# Side-chain swaps in a minibinder against a DUF6894 domain-containing protein

## The starting interface

The starting design was a helical minibinder of 77 residues, modelled against a DUF6894 domain-containing protein at a site formed by strands and acidic loops. Nothing was measured experimentally, and all structures and outcomes are computational predictions.

Target sequence: MTQVFFHCSNDDEILIDRRGTSVCDLSEARDHATRVMHALISAETEEDWRDWVLHVADDLDEEIFAVPFSSVLGPMH

Starting binder sequence: SRSLEFWARLLGLSPEDQRRFEAIFEEFERSYRERHPGASDAEVKRAFMEIVREVARRAGGKRGFKIADLARAVRAQ

Backbone model:
Amino acid sequence: MTQVFFHCSNDDEILIDRRGTSVCDLSEARDHATRVMHALISAETEEDWRDWVLHVADDLDEEIFAVPFSSVLGPMH
Amino acid sequence: SRSLEFWARLLGLSPEDQRRFEAIFEEFERSYRERHPGASDAEVKRAFMEIVREVARRAGGKRGFKIADLARAVRAQ
Repeated sequence: MTQVFFHCSNDDEILIDRRGTSVCDLSEARDHATRVMHALISAETEEDWRDWVLHVADDLDEEIFAVPFSSVLGPMH
Repeated sequence: SRSLEFWARLLGLSPEDQRRFEAIFEEFERSYRERHPGASDAEVKRAFMEIVREVARRAGGKRGFKIADLARAVRAQ
């Protein structure tokens, strides 16, 4: 089990994950990242999430991977 | 270090503020090792990153994060 942190940012704002989440492997971390993005998009419907990025880091805040929110929103129409 | 570079990117720190950020880590490291003889590099870094995450959380955004607040938090240890 490894504790990882899911921080979100755009050019102006940042959402810091202070608690973190214990995951067994990278696949679980990627699944949780998707759930975090969907939850935020659903909770704050007036926010334009397309310029946001989710950063997943270990407990030393070394980045493991990053996912743009646009990846779960699809192309703009 | 990668962790400090990650936070500099995430918080949008200027090169000057990044240098101050690194100096604060060095100050913390000296103090922490004095308080915890035999501490590993990983232990020192982990303890520092917990402080960084808390200061960043309280700031709420990139414009709210102040290097002086981090320095104050480190010296309160």

Binder helix 1 laid F6 and L10 against the target's strand residues H7 and H55, and W7 against target I16 and D61. Helix 3 paired binder K45, R46 and R53 with target E62, D59 and D61, respectively, while binder R57 lay beside target I16 and R18. In the following loop, binder K62 met target N10, D11 and D12. Each mutant was made from, and compared with, the running best, initially this design.

## The strand surface and its flanking loops

F6N was predicted to disfavor complex formation. The binder's phenylalanine had rested on target H7, H55, A57, D61 and E63, whereas the asparagine mutant could not be placed reliably. A small polar amide probably could not cover the same surface.

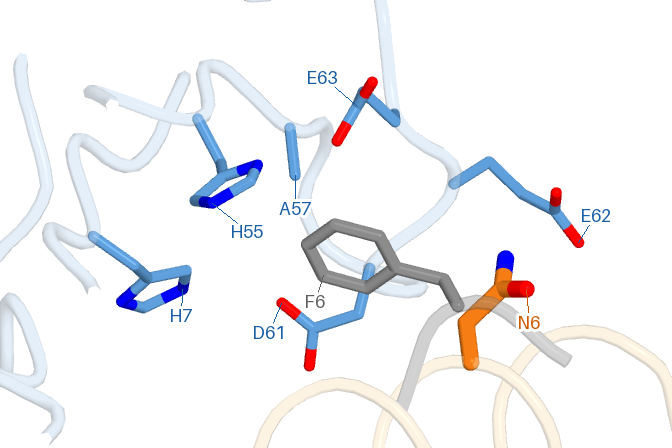
Binder swap F6N, with the old side chain in gray, the new one in orange and target residues including H7, H55 and A57 in blue. Throughout, dashed lines are the polar contacts of just the one model drawn; the discussion ignores those that don't recur across predictions.

The F6H mutant was modelled as a looser binder than the running best, and its position on the target was uncertain. Histidine retained a flat ring but a smaller, more polar one, suggesting that aromatic character alone was insufficient against target H7, H55 and A57.

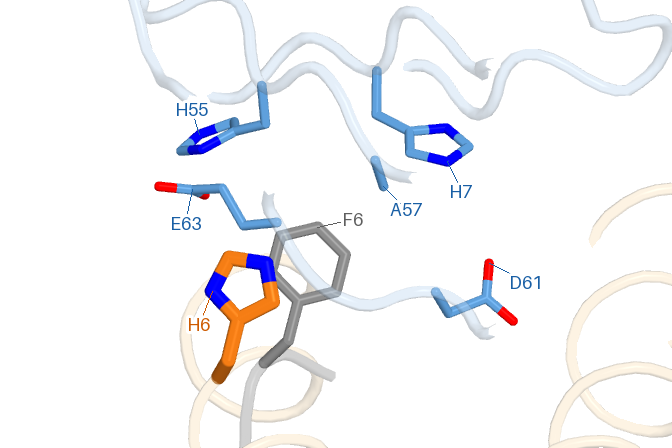
Binder swap F6H beside target H7, H55 and A57.

With K62L, the binder was expected to grip the target more loosely. The lysine had hydrogen-bonded to the backbone of target N10 and lain against D11 and D12. Leucine offered this acidic loop neither a positive charge nor a side-chain donor, which may explain why no dependable arrangement emerged.

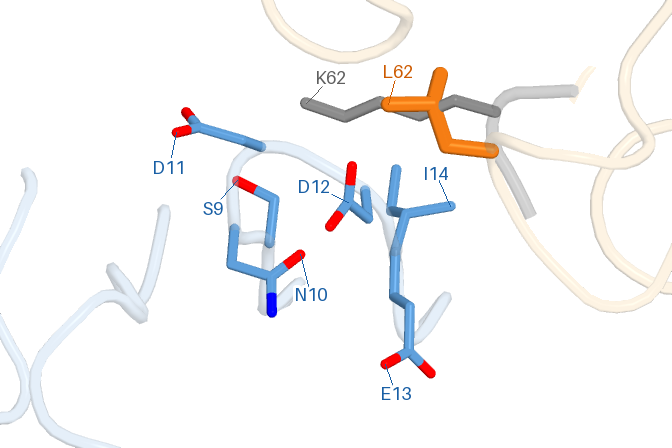
Binder swap K62L beside target N10, D11 and D12.

R46A shifted predicted binding unfavorably. This helix 3 arginine had formed a salt bridge with target D59 and leaned on L60. The mutant complex was poorly defined, but a methyl group could not have kept the charge pair and probably gave up packing too.

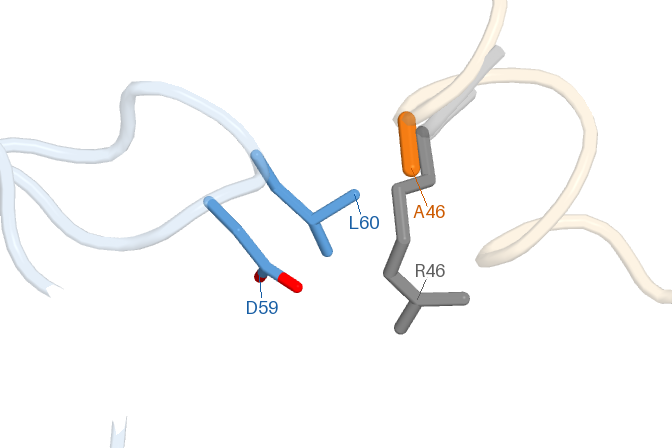
Binder swap R46A, overlaid on the earlier pose, with target D59 and L60.

F6I likely disfavored complex formation, according to the model, which left the binder's placement unresolved. Isoleucine preserved the hydrophobicity of this helix 1 position, so the shape and reach of the phenyl ring also seemed to matter against target H7 and H55.

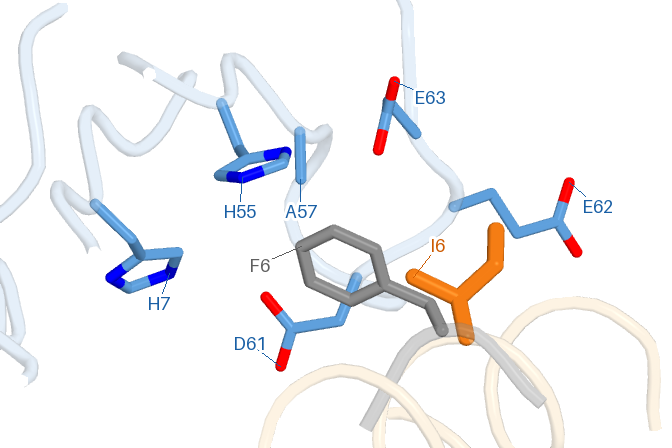
Binder swap F6I, overlaid on the earlier pose, with target H7, H55 and A57.

For K62E, the prediction was a looser binder than the running best, with no well-defined interface. Glutamate reversed the charge beside target D11 and D12, making repulsion plausible. Since neutral leucine had also fared worse, losing the lysine may have been enough.

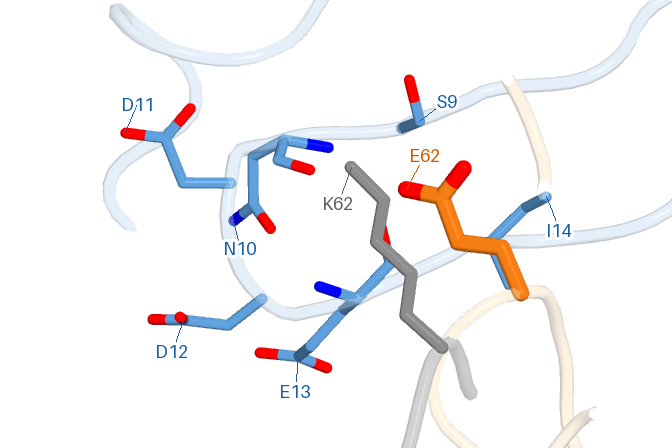
Binder swap K62E, overlaid on the earlier pose, with target N10, D11 and D12.

Once K62W was made, the computed grip loosened, and no trustworthy contacts could be assigned. A bulky, neutral indole apparently could not replace a flexible, charged amine at the target's N10–D12 loop, consistent with the leucine and glutamate results.

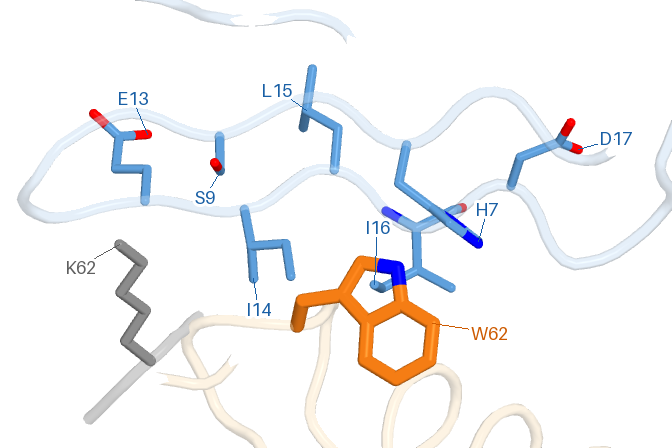
Binder swap K62W, overlaid on the earlier pose, with target E13, I14 and I16.

F6R, when placed in the running best, weakened predicted binding. Arginine could in principle have paired with target D61 or E63, both touched by the phenylalanine, yet no settled complex was obtained. Despite its acidic neighbors, the position appeared to prefer a nonpolar ring.

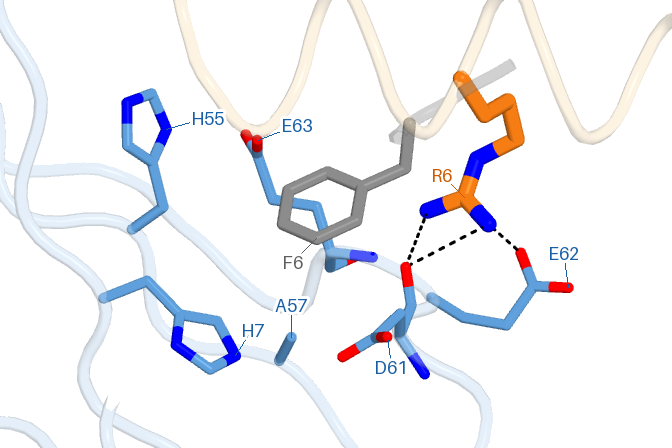
Binder swap F6R beside target H55, D61 and E63.

## The faces of the binder helices

Together, A42P, K45E and R53Y likely left complex formation about unchanged in the model. Within helix 3, binder A42 had only grazed target L60, while K45 had touched L60 and paired with E62; neither replacement held a steady contact. Binder R53 had engaged target F5, D61 and the D59 backbone, whereas the tyrosine lay on target I16 and R18.

Elsewhere, binder R46 lost its salt bridge to target D59, and binder S3 moved its hydrogen bond from the target's L60 backbone to D61. New salt bridges from binder R2 to target E62 and binder E50 to target R18 may have offset the losses. The swaps were not carried forward.

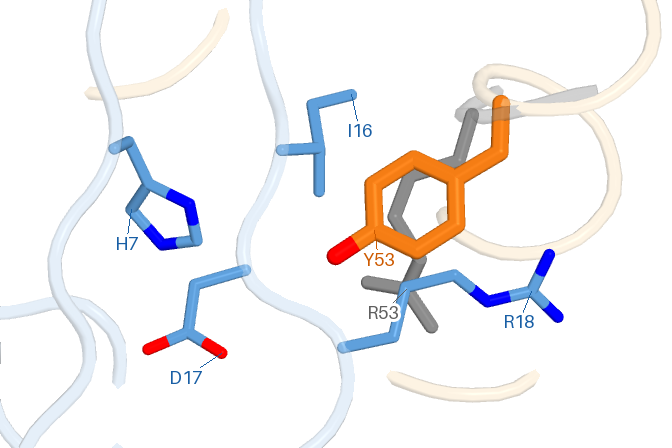
Binder swap R53Y with target H7, I16 and R18, the old binder overlaid on the new pose.

The mutant combining W7F, I24L and R57D was predicted to be a far tighter binder and became the running best. In helix 3, binder R57 had held a positive charge close to target R18. Aspartate turned this into a salt bridge while still touching target I16 and R18. In helix 1, binder F7 gave up tryptophan's hydrogen bond to target D61, kept the packing on I16 and D61, and reached target H7.

Position 24, in binder helix 2, had no steady target contact before or after. Binder M49 gained contact with target D61, while binder F6 lost target H7 and D61. The charge reversal offered the clearest chemical explanation, but no swap was tested alone, so the gain belonged to the set.

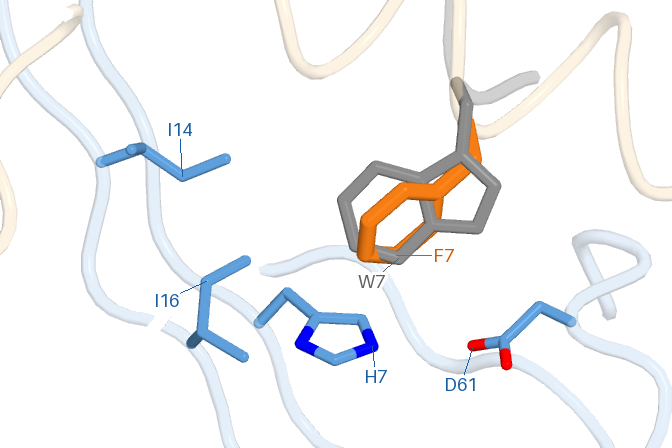
Binder swap W7F beside target H7, I16 and D61.

With F6Y, R9A and R46K, the binder was expected to grip far more loosely, and it had no reliable placement. Binder F6 had covered target H55, A57 and E63, binder R9 had brushed E63, and binder R46 had paired with target D59. The added hydroxyl, the lost charge or lysine's shorter reach could each have contributed, and their effects could not be separated.

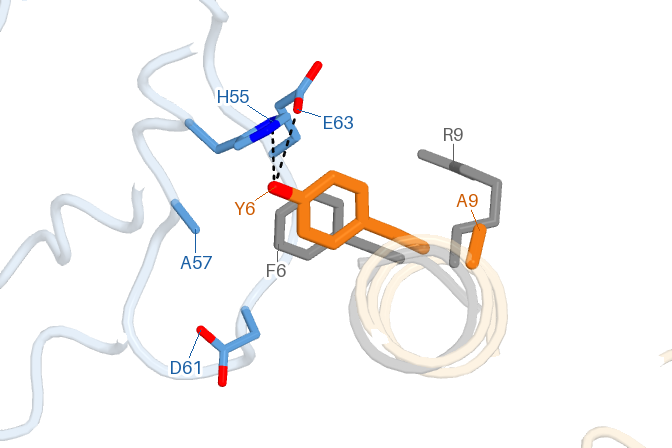
Binder swaps F6Y and R9A beside target H55, A57 and E63.

## The loop after helix 3 and the helical contacts

G61S shifted predicted binding favorably and was carried forward. The binder's loop glycine had made a backbone-to-backbone hydrogen bond with target I14. Serine instead rested against target D12, and binder G60 took over the bond to I14, suggesting that the loop had settled into a better fit. Binder R2 and F6 also regained target E62 and D61, respectively, although binder L10 lost target I14.

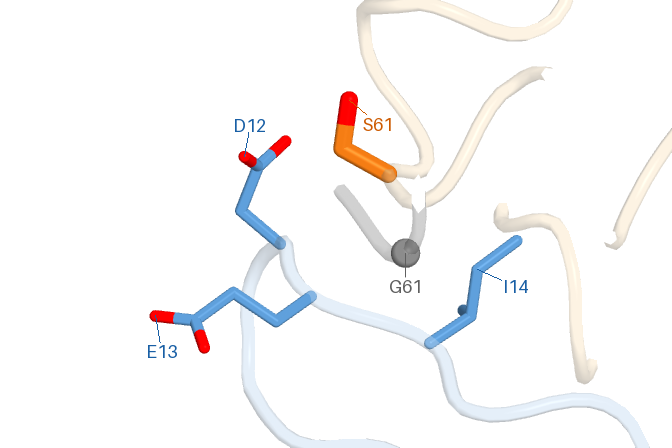
Binder swap G61S with target D12, E13 and I14, the old binder overlaid on the new pose.

L11P was predicted to disfavor complex formation strongly. The leucine had only skimmed target I14, but the mutant docked differently, with proline against target F5 and its backbone hydrogen-bonded to target H7. Proline lacks the amide hydrogen used in helical bonding, so distortion of helix 1 seemed a likelier cause than loss of that light contact.

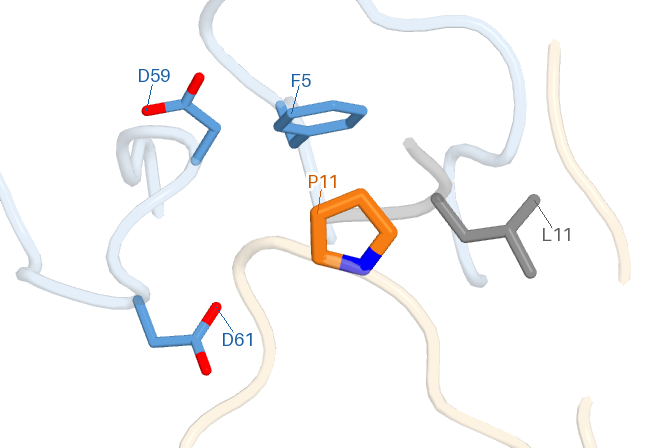
Binder swap L11P with target F5, D59 and D61, the old binder overlaid on the new pose.

The mutant carrying R53Y, S61V and K62V was computed to be a far looser binder, with no dependable orientation. Binder R53 had lain across target F5, H7 and I16 while bonding to D61 and the D59 backbone. Binder S61 had touched target D12, and binder K62 had hydrogen-bonded along the target's N10–D12 backbone. Removing positive charge from beside both acidic loops was a plausible cause, although no single swap could be blamed.

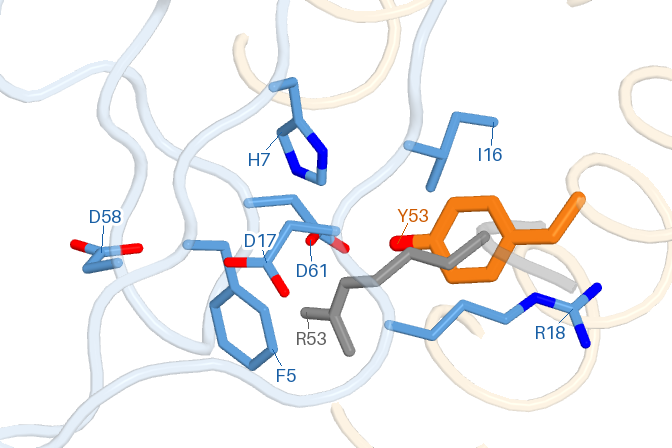
Binder swap R53Y beside target F5, H7, I16 and D61.

Once M49K was made, the modelled grip became far looser. The helix 3 methionine had packed against target D61, whereas lysine made only glancing contact with L60 and D61. Binder F6 gained target H7 and A57, but binder R2, F7 and K45 lost their packing on target E62, H7 and L60, respectively. The position seemed to need nonpolar packing more than a complementary charge.

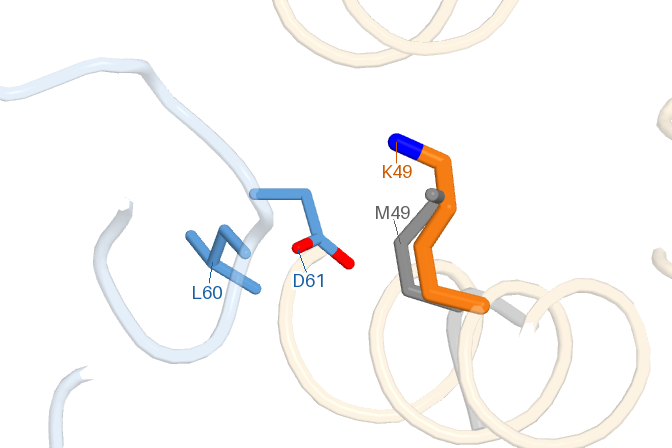
Binder swap M49K beside target L60 and D61.

K66S, when placed in the running best, improved predicted binding and was kept. Neither residue at this loop position steadily touched the target, so direct contacts did not explain the result. Elsewhere, target E62 gained a hydrogen bond from binder S1 and a salt bridge from binder K45 while losing binder R2. K45 also replaced binder S3 in bonding to the target's L60 backbone.

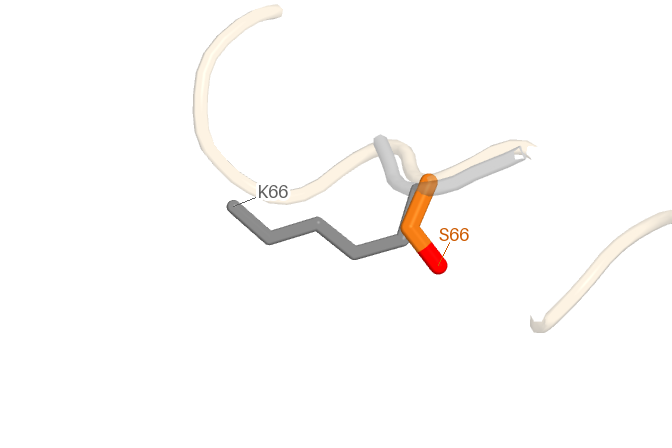
Binder swap K66S, with no target residue near enough to be drawn.

## The interface as a whole

The best design overall carried W7F, I24L, R57D, G61S and K66S. It was predicted to bind far better than the start, through a confidently modelled interface.

Final binder sequence: SRSLEFFARLLGLSPEDQRRFEALFEEFERSYRERHPGASDAEVKRAFMEIVREVADRAGSKRGFSIADLARAVRAQ

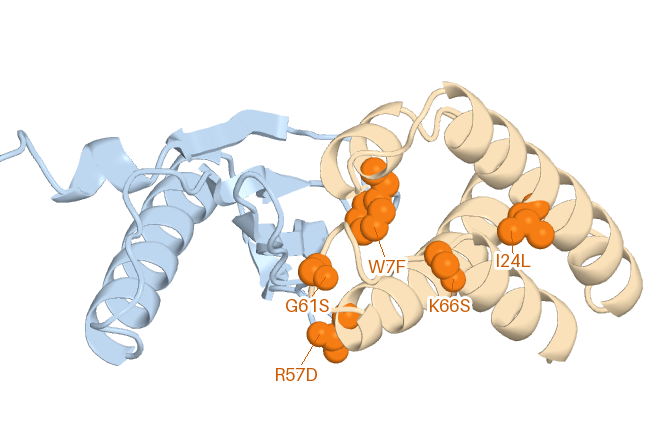
The final complex, with the target in pale blue, the binder in pale orange and side chains that differ from the start as orange spheres.

The predictions favored nonpolar packing on the target's strands and around its D61, supplied by binder F6, F7, L10 and M49. Phenylalanine outperformed every alternative tried at position 6, and methionine was much preferred to lysine at 49.

Around this patch, they favored charges matched to the local surface. Binder R46 and K62 faced the acidic loops and were each supported by single swaps, while K45 and R53 formed salt bridges but were changed only in combinations. Target R18 was met by the acidic binder residues E54 and D57. In the binder loop, serine was preferred to glycine at 61, with G60 and K62 bonding to the target backbone and R63 pairing with target D12.

The predictions argued against removing the positive charge at binder position 46 or 62, putting lysine at 49 or proline at 11, and, less directly, leaving a positive side chain opposite target R18.